# Side-chain edits in a nanobody modelled against a DUF5659 protein

The target was a DUF5659 domain-containing protein from Bacteria candidate phyla.

Target sequence: MDQNKYATTSLALAAAIQLASKSKLLAVEKISSKQSSFVFTETPDLPEIVEKFFKKELLLDAFSYFETLRYIKARLYQEGSEDHG

Starting nanobody (the binder, numbered sequentially): EVQLVESGGGLVEAGGSLRLSCVASGLDFSIYSMAWFRQVPGQEREFVSHITSYGGTTYYADSVKGRFTISRDNAKNAMYLQMNELKPDDTAVYYCAAGLGNSYYYSDEEEYNFWGQGTQVTVSS

Predicted starting complex, target first:
């Protein structure tokens, strides 16, 4: 609680957070040669979204979720939070 | 430097049509969702329409549904708004906006990182 950030290594959860919450993806940080962490702003709505995701109660539009997964994957290849505009 | 440049505004009679364009430079257009907002002087900006980065999903404010169509051409770094059956209430400065990723909060101004200078649309009765 406490750092104004929420991090996850889960691609699926990151896409759910991006689509369904007011949180913003701040950075994609390498943890190891094979794993990255998605770092989001901590927002008041985030705990509920994360809880629903793990309880399998988070209902999302399937196509929107797919498009958001593509965005999250694209951020992996662009080295974290930097974009060139 | 990131630039968003709107064009296509003008004066049109009620019932007429206009097509707005927004051309982007200085960013990787393919990872940005795009939106149109509009503003009447002295009022808050109003959400008009949103299109996701891959163009698979579009959203519209209730006041424009069925009359306006948003589209994009990622090869040209361009987004468009086809505006049909225009009404005097559509008179406003129209702004294009770009935000990273897709979000259900697409109607909030805070979702967008870059904004154009605006183009005036005036609908006379």
């Amino acid at each position: 609680m406490d750092q104004n950030k929420y991090a996850t290594t889960s691609l699926a959860l990151a896409a759910a957070i991006q689509l369904a919450s007011k949180s913003k993806l701040l950075a994609v940080e390498k943890i190891s040669s094979k794993q990255s962490s998605f770092v989001f702003t901590e927002t008041p709505d985030l705990p509920e979204i994360v809880e629903k995701f793990f309880k399998k109660e988070l209902l999302l539009d399937a196509f929107s979720y797919f498009e958001t997964l593509r965005y999250i994957k694209a951020r992996l290849y662009q080295e974290g939070s930097e974009d060139h505009g | 430097e990131v630039q968003l440049v709107e064009s296509g505004g003008g004066l049109v009679e009620a019932g007429g049509s206009l097509r707005l364009s927004c051309v982007a430079s200085g960013l990787d257009f393919s990872i940005y969702s795009m939106a149109w907002f509009r503003q009447v002087p002295g009022q808050e900006r109003e959400f008009v329409s949103h299109i996701t980065s891959y163009g698979g999903t579009t959203y519209y404010a209730d006041s424009v549904k069925g009359r306006f169509t948003i589209s994009r051409d990622n090869a040209k770094n361009a987004m468009y708004l086809q505006m049909n059956e225009l009404k005097p209430d559509d008179t406003a400065v129209y702004y294009c906006a770009a935000g990273l990723g897709n979000s259900y909060y697409y109607s909030d101004e805070e979702e967008y990182n870059f904004w154009g200078q605006g183009t005036q649309v005036t609908v006379s009765s």

All structures and binding effects described here were computed, and none was measured.

## Trial 1: E111K

Binder Glu111, in CDR3, formed a salt bridge with target Lys24. With lysine there, the modelled interaction got stronger, and E111K became the reference. The pose shifted, and Lys111 hydrogen-bonded to the backbone of target Gln18, Ser21 and Ser23. Binder Asn102 gained a hydrogen bond to target Glu67, while three CDR2 residues lost theirs. Lysine's long reach and donor group probably suited the target's backbone carbonyls.

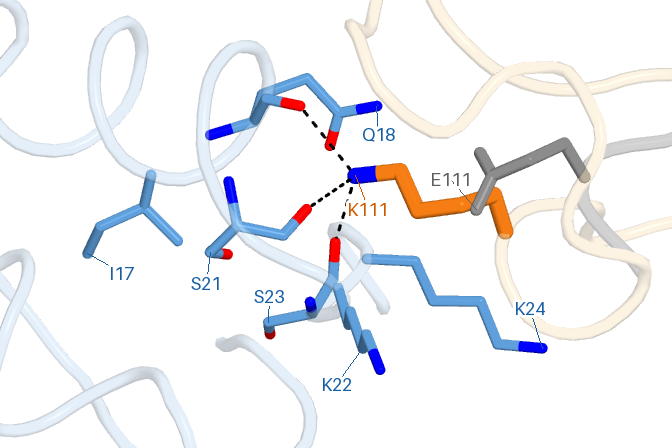
E111K near target Gln18 and Ser21 to Lys24, with the old side chain gray, the new one orange and target residues blue. Only one of the repeated predictions is pictured each time, with dashes for its possible hydrogen bonds; some don't hold up in repeat predictions, and the text doesn't count them.

## Trial 2: I31L

In CDR1, Ile31 rested against target Arg75. Its replacement by leucine ranked lower and was dropped. Leu31 lay against target Tyr71 instead, an exchange of partners that did not clearly explain the loss.

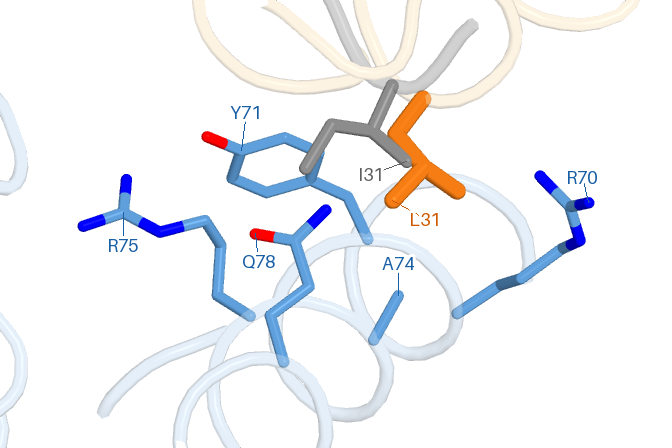
I31L beside target Tyr71, Ala74 and Arg75.

## Trial 3: L100M

Leu100 of CDR3 touched target Leu25 and Arg75, and its backbone hydrogen-bonded to target Gln18. Methionine left the ranking essentially unchanged, and the reference stood. Met100 kept all these contacts, suggesting that the two similarly sized nonpolar side chains were interchangeable here.

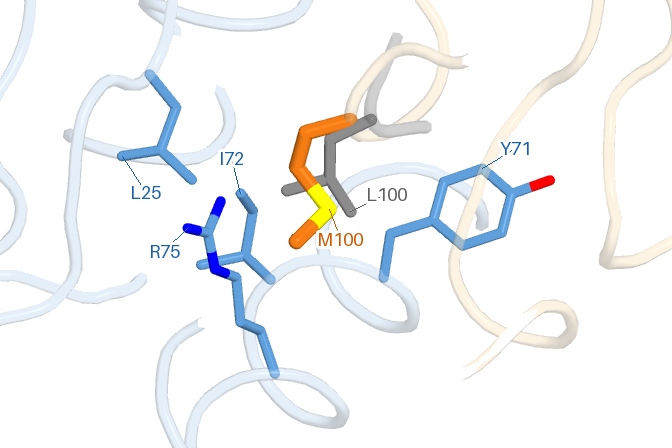
L100M near target Leu25, Tyr71 and Arg75.

## Trial 4: I31L/S103T/Y105R/K111F

Binder Ile31 touched target Arg75. In CDR3, Ser103 bonded to the backbone of target Gln18, Tyr105 covered target Ala20 to Lys22, and Lys111 held its backbone hydrogen bonds. The calculation strongly disfavored the four edits, which were discarded. No reliable pose emerged. Phenylalanine cannot make lysine's side-chain bonds, but no single cause could be assigned.

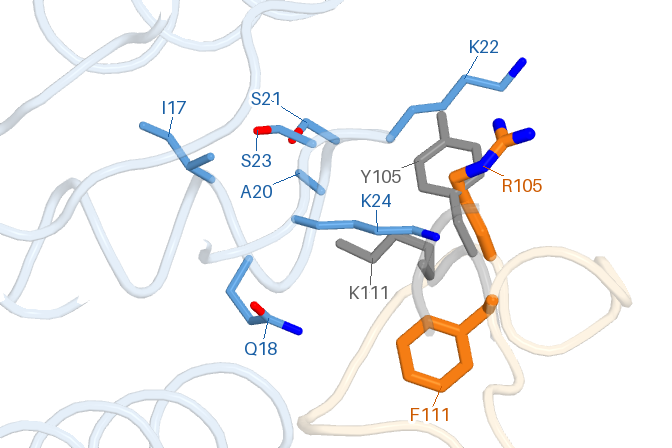
Y105R and K111F around target Gln18 and Ala20 to Lys24.

## Trial 5: S103I/N113V

Ser103 and Asn113 of CDR3 hydrogen-bonded to the target backbone at Gln18 and Leu25, respectively. The variant ranked far lower and was set aside. Its placement was uncertain, possibly because both new side chains were branched hydrocarbons unable to supply those bonds.

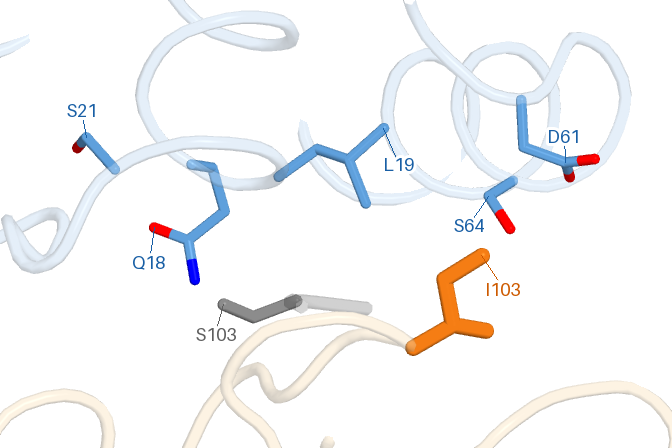
S103I near target Gln18, Leu19 and Ser21, with the variant laid onto the earlier design's pose.

## Trial 6: Y32I/N113I

Tyr32 of CDR1 only grazed target Arg75, while binder Asn113 bonded to the backbone of target Leu25. With isoleucine at both positions, the modelled interaction got much weaker, so the reference stayed. The binder found no dependable pose. Loss of polarity at 113 was again a candidate cause, although Tyr32 may also have supported the binder's loops.

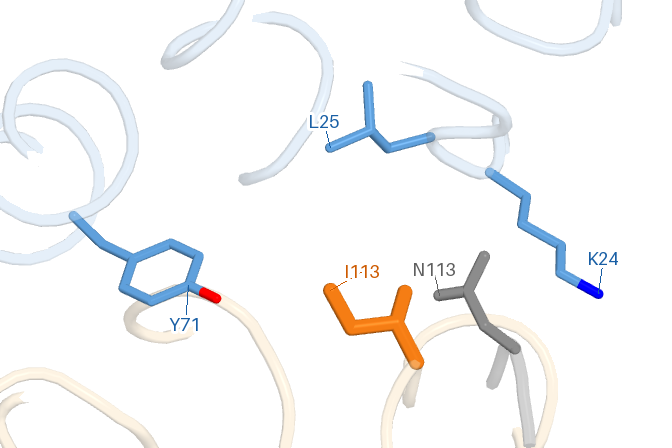
N113I near target Lys24, Leu25 and Tyr71.

## Trial 7: K111L

Binder Lys111 bonded to the backbone of target Gln18, Ser21 and Ser23. Leucine was disfavored and not retained. It leaned on target Lys24 without those bonds, and binder Asn113 lost its bond to target Leu25. Hydrogen bonds gained by other residues apparently did not compensate while the rest of the sequence stayed fixed.

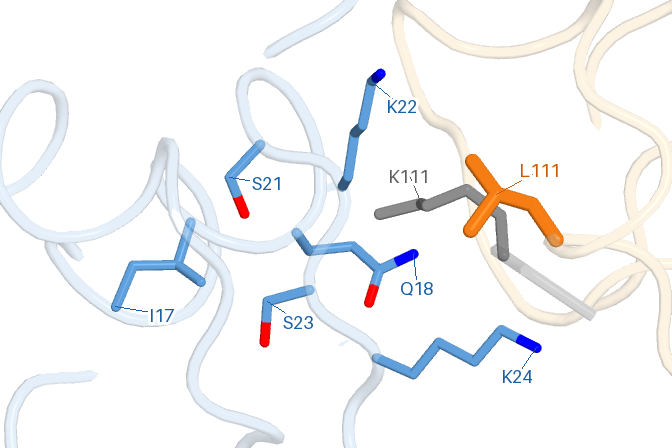
K111L beside target Gln18 and Ser21 to Lys24.

## Trial 8: D28H/Y32P/Y54H/N113L

Binder Asp28 and Tyr32 brushed target Gln78 and Arg75, respectively. Tyr54, in CDR2, lay against target Arg70 and Tyr71, and binder Asn113 bonded to target Leu25. The combination ranked lower and went no further. His28 had no persistent contact, and the other new residues made only glancing ones. Reduced packing at 54 and the missing bond at 113 could both have contributed.

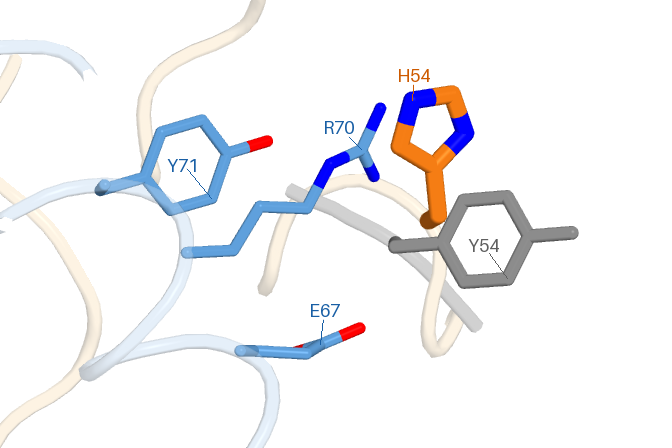
Y54H near target Glu67, Arg70 and Tyr71, with the old binder laid onto the new pose.

## Trial 9: Y104W

Tyr104 of CDR3 paired backbone to backbone with target Leu19, nestled against target Leu19 and Ala20, and bonded to the backbone of target Asp61. Tryptophan made the modelled interaction much weaker and was rejected. The complex could not be placed with confidence. The bulkier ring, lacking tyrosine's hydroxyl, probably fitted this site poorly.

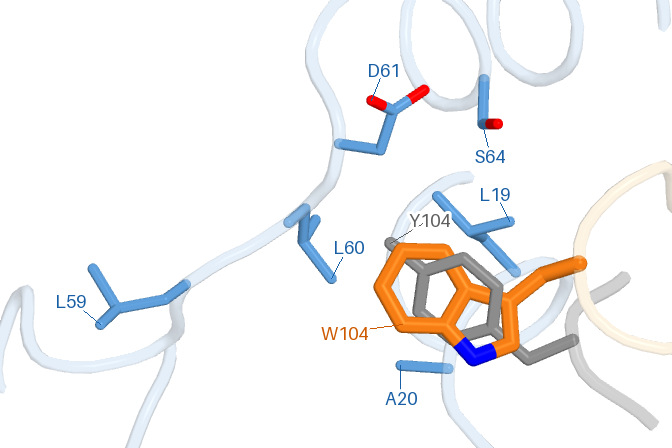
Y104W among target Leu19, Ala20, Leu60 and Asp61.

## Trial 10: I31L/S53M

Binder Ile31 touched target Arg75, and Ser53 of CDR2 contacted and hydrogen-bonded to target Tyr71. The calculation favored the pair, which joined E111K in the reference. Both new side chains lay against Tyr71. Met53 also covered target Glu67 and bonded to it through its backbone. Binder Thr52 and Gly56 regained bonds to Glu67, although some CDR3 contacts were lost. Because I31L alone had ranked lower, the gain probably depended on methionine's longer nonpolar side chain, alone or together with Leu31.

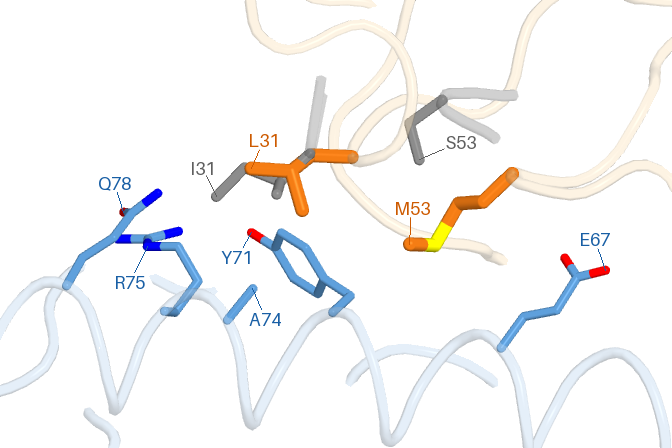
I31L and S53M near target Glu67, Tyr71 and Ala74.

## Trial 11: T57S/S103A

Thr57 of CDR2 hydrogen-bonded to target Asp61 and Ser64, whereas binder Ser103 skimmed target Gln18, Leu19 and Ser21. These edits ranked far lower and were not kept. Both new residues made only faint contact, and binder Asn102 lost a bond to target Thr68. Threonine's methyl group may have oriented its hydroxyl, but the effect of Ala103 could not be separated.

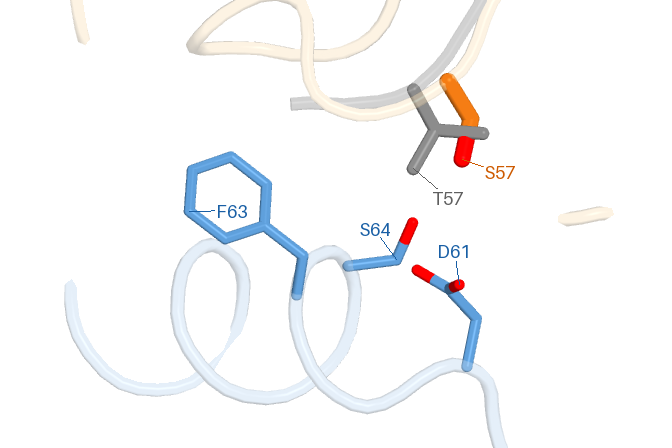
T57S beside target Asp61, Phe63 and Ser64.

## Trial 12: T52V/S103R/Y105F/E110L

Thr52 of CDR2 bonded to target Glu67. In CDR3, Ser103 lightly met the target around Leu19, Tyr105 covered target Ser21 and Lys22, and the Glu110 backbone bonded to target Lys24. This set was heavily disfavored, leaving the reference in place. No trustworthy pose was obtained. Valine's missing hydroxyl and arginine's bulk were both plausible causes.

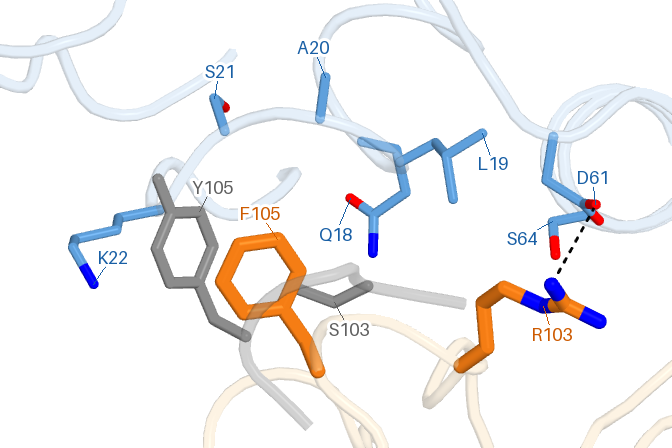
Y105F and S103R near target Gln18 to Lys22.

## Trial 13: Y54S/T57M/S103T/Y105G

Binder Tyr54 lay against target Glu67 and Arg70, and binder Thr57 bonded to target Asp61 and Ser64. Binder Ser103 and Tyr105 met the target around Ser21. The modelled interaction got far weaker, and the variant was abandoned. Its binding mode was unresolved, perhaps because two aromatic rings and the Thr57 hydroxyl were removed together.

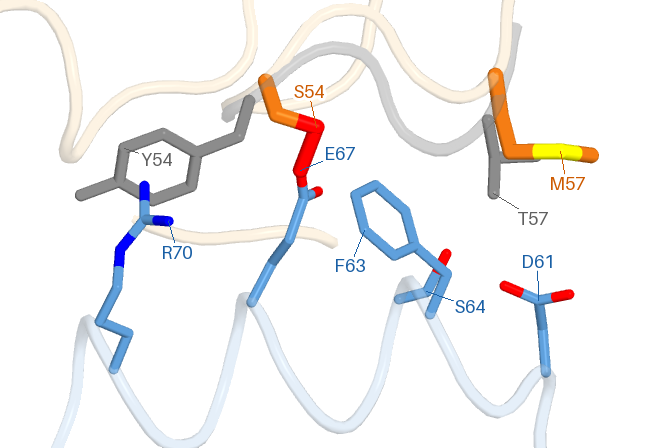
Y54S and T57M near target Asp61, Ser64, Glu67 and Arg70.

## Trial 14: L31S/M53R/Y104A/E110D

Binder Leu31 and Met53 flanked target Tyr71, binder Tyr104 rested on target Leu19, Ala20 and Leu60, and the binder Glu110 backbone bonded to target Lys24. The four edits ranked far below the reference and were discarded. No convincing pose remained, possibly because hydrophobic contact was stripped from two patches at once.

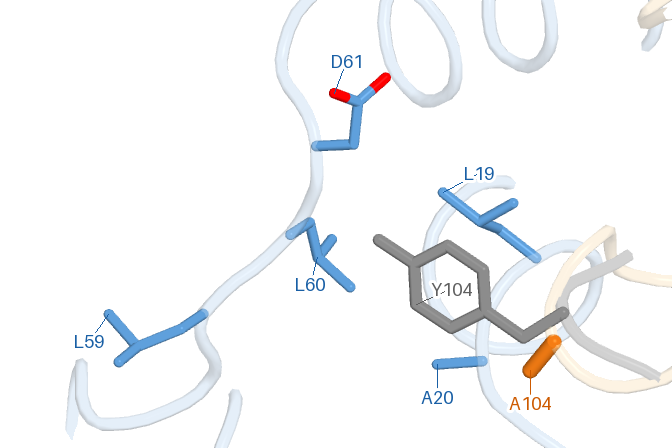
Y104A near target Leu19, Ala20 and Leu60, with the variant laid onto the earlier design's pose.

## Trial 15: Y104R

Binder Tyr104 touched target Leu19, Ala20 and Leu60 and bonded to the backbone at target Leu19 and Asp61. The calculation disfavored arginine, so tyrosine stayed. Arg104 kept the Leu19 backbone pairing and added a bond to the Ala20 backbone, but lost Leu60 and Asp61. Together with Y104W, this suggested that the site required tyrosine's particular shape and hydroxyl.

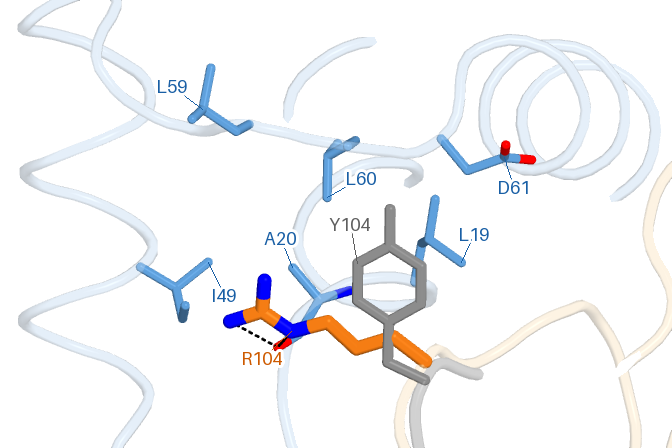
Y104R among target Leu19, Ala20, Leu60 and Asp61.

## Trial 16: S103N/Y105Q

Binder Ser103 made marginal contact with target Gln18, Leu19 and Ser21, and binder Tyr105 covered target Ser21 and Lys22. The pair ranked about level with the reference, which was retained. Asn103 bonded to the backbone of Gln18 and Ser21, while Gln105 touched only Lys22. The new bonds may have offset the reduced packing, or neither edit mattered much.

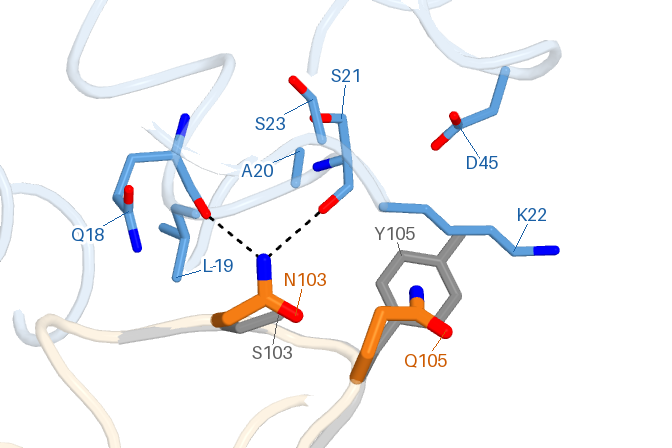
Y105Q and S103N near target Gln18, Ser21 and Lys22.

## Trial 17: Y54F/L100S/K111Y/N113D

Binder Tyr54 lay against target Glu67 and Arg70, and binder Leu100 against target Tyr71. Binder Lys111 bonded to the backbone of target Lys22 and Ser23, while binder Asn113 now had no stable contact. The modelled interaction got stronger, and this variant became the reference. Phe54 and Ser100 preserved their predecessors' contacts, and Tyr111 only grazed the target. Asp113 formed a salt bridge with target Lys24, and binder Tyr104 gained a bond to target Asp61. The salt bridge, now without a lysine at 111 nearby, plausibly helped, but no edit was isolated.

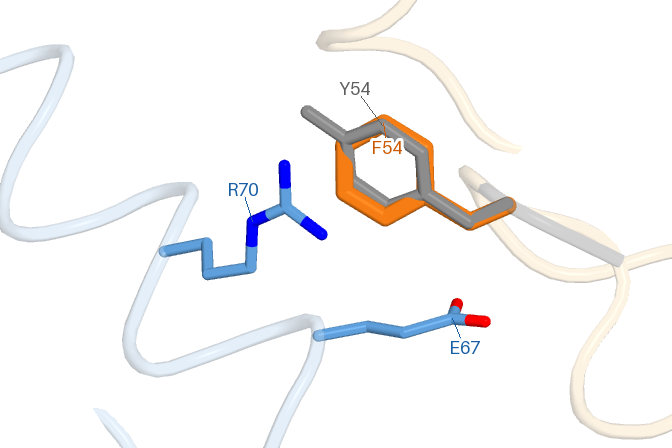
Y54F beside target Glu67 and Arg70.

## Final design and target preferences

The best design, from trial 17, carried I31L/S53M/Y54F/L100S/E111Y/N113D. It ranked far higher than the start, and its interface was predicted with confidence.

Final sequence: EVQLVESGGGLVEAGGSLRLSCVASGLDFSLYSMAWFRQVPGQEREFVSHITMFGGTTYYADSVKGRFTISRDNAKNAMYLQMNELKPDDTAVYYCAAGSGNSYYYSDEEYYDFWGQGTQVTVSS

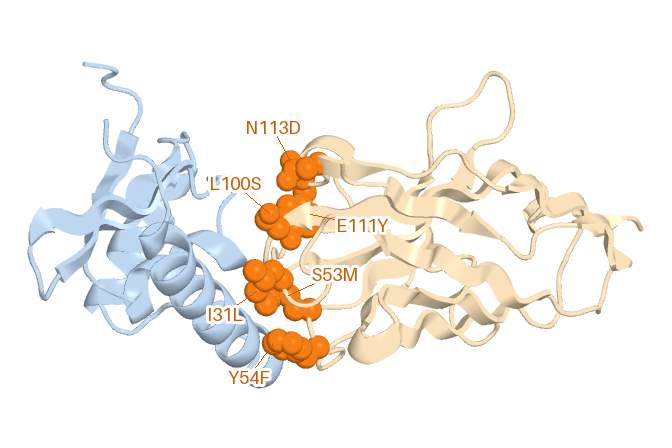
The final complex, with the target pale blue, the binder pale orange and side chains that differ from the start as orange spheres.

The predictions favored tyrosine at binder position 104, spanning target Leu19, Ala20, Leu60 and Asp61. They also favored nonpolar side chains at binder 31 and 53 together around target Tyr71, with an aromatic ring at 54 against target Arg70. Target Glu67 gathered hydrogen bonds from binder Thr52, Asn102 and the CDR2 backbone, while binder Thr57 engaged target Ser64. Target Lys24 was met by binder Asp113 and the Glu110 backbone. Binder position 100, which bonded through its backbone, tolerated varied side chains, and lysine at 111 was dispensable in the final combination.

On these predictions, tryptophan or arginine at binder 104 should be avoided, as should leucine at 111 or, without Met53, at 31. Variants with aliphatic residues at 113, or with Thr52 or Thr57 replaced, also ranked lower, although those edits were tested only in combination.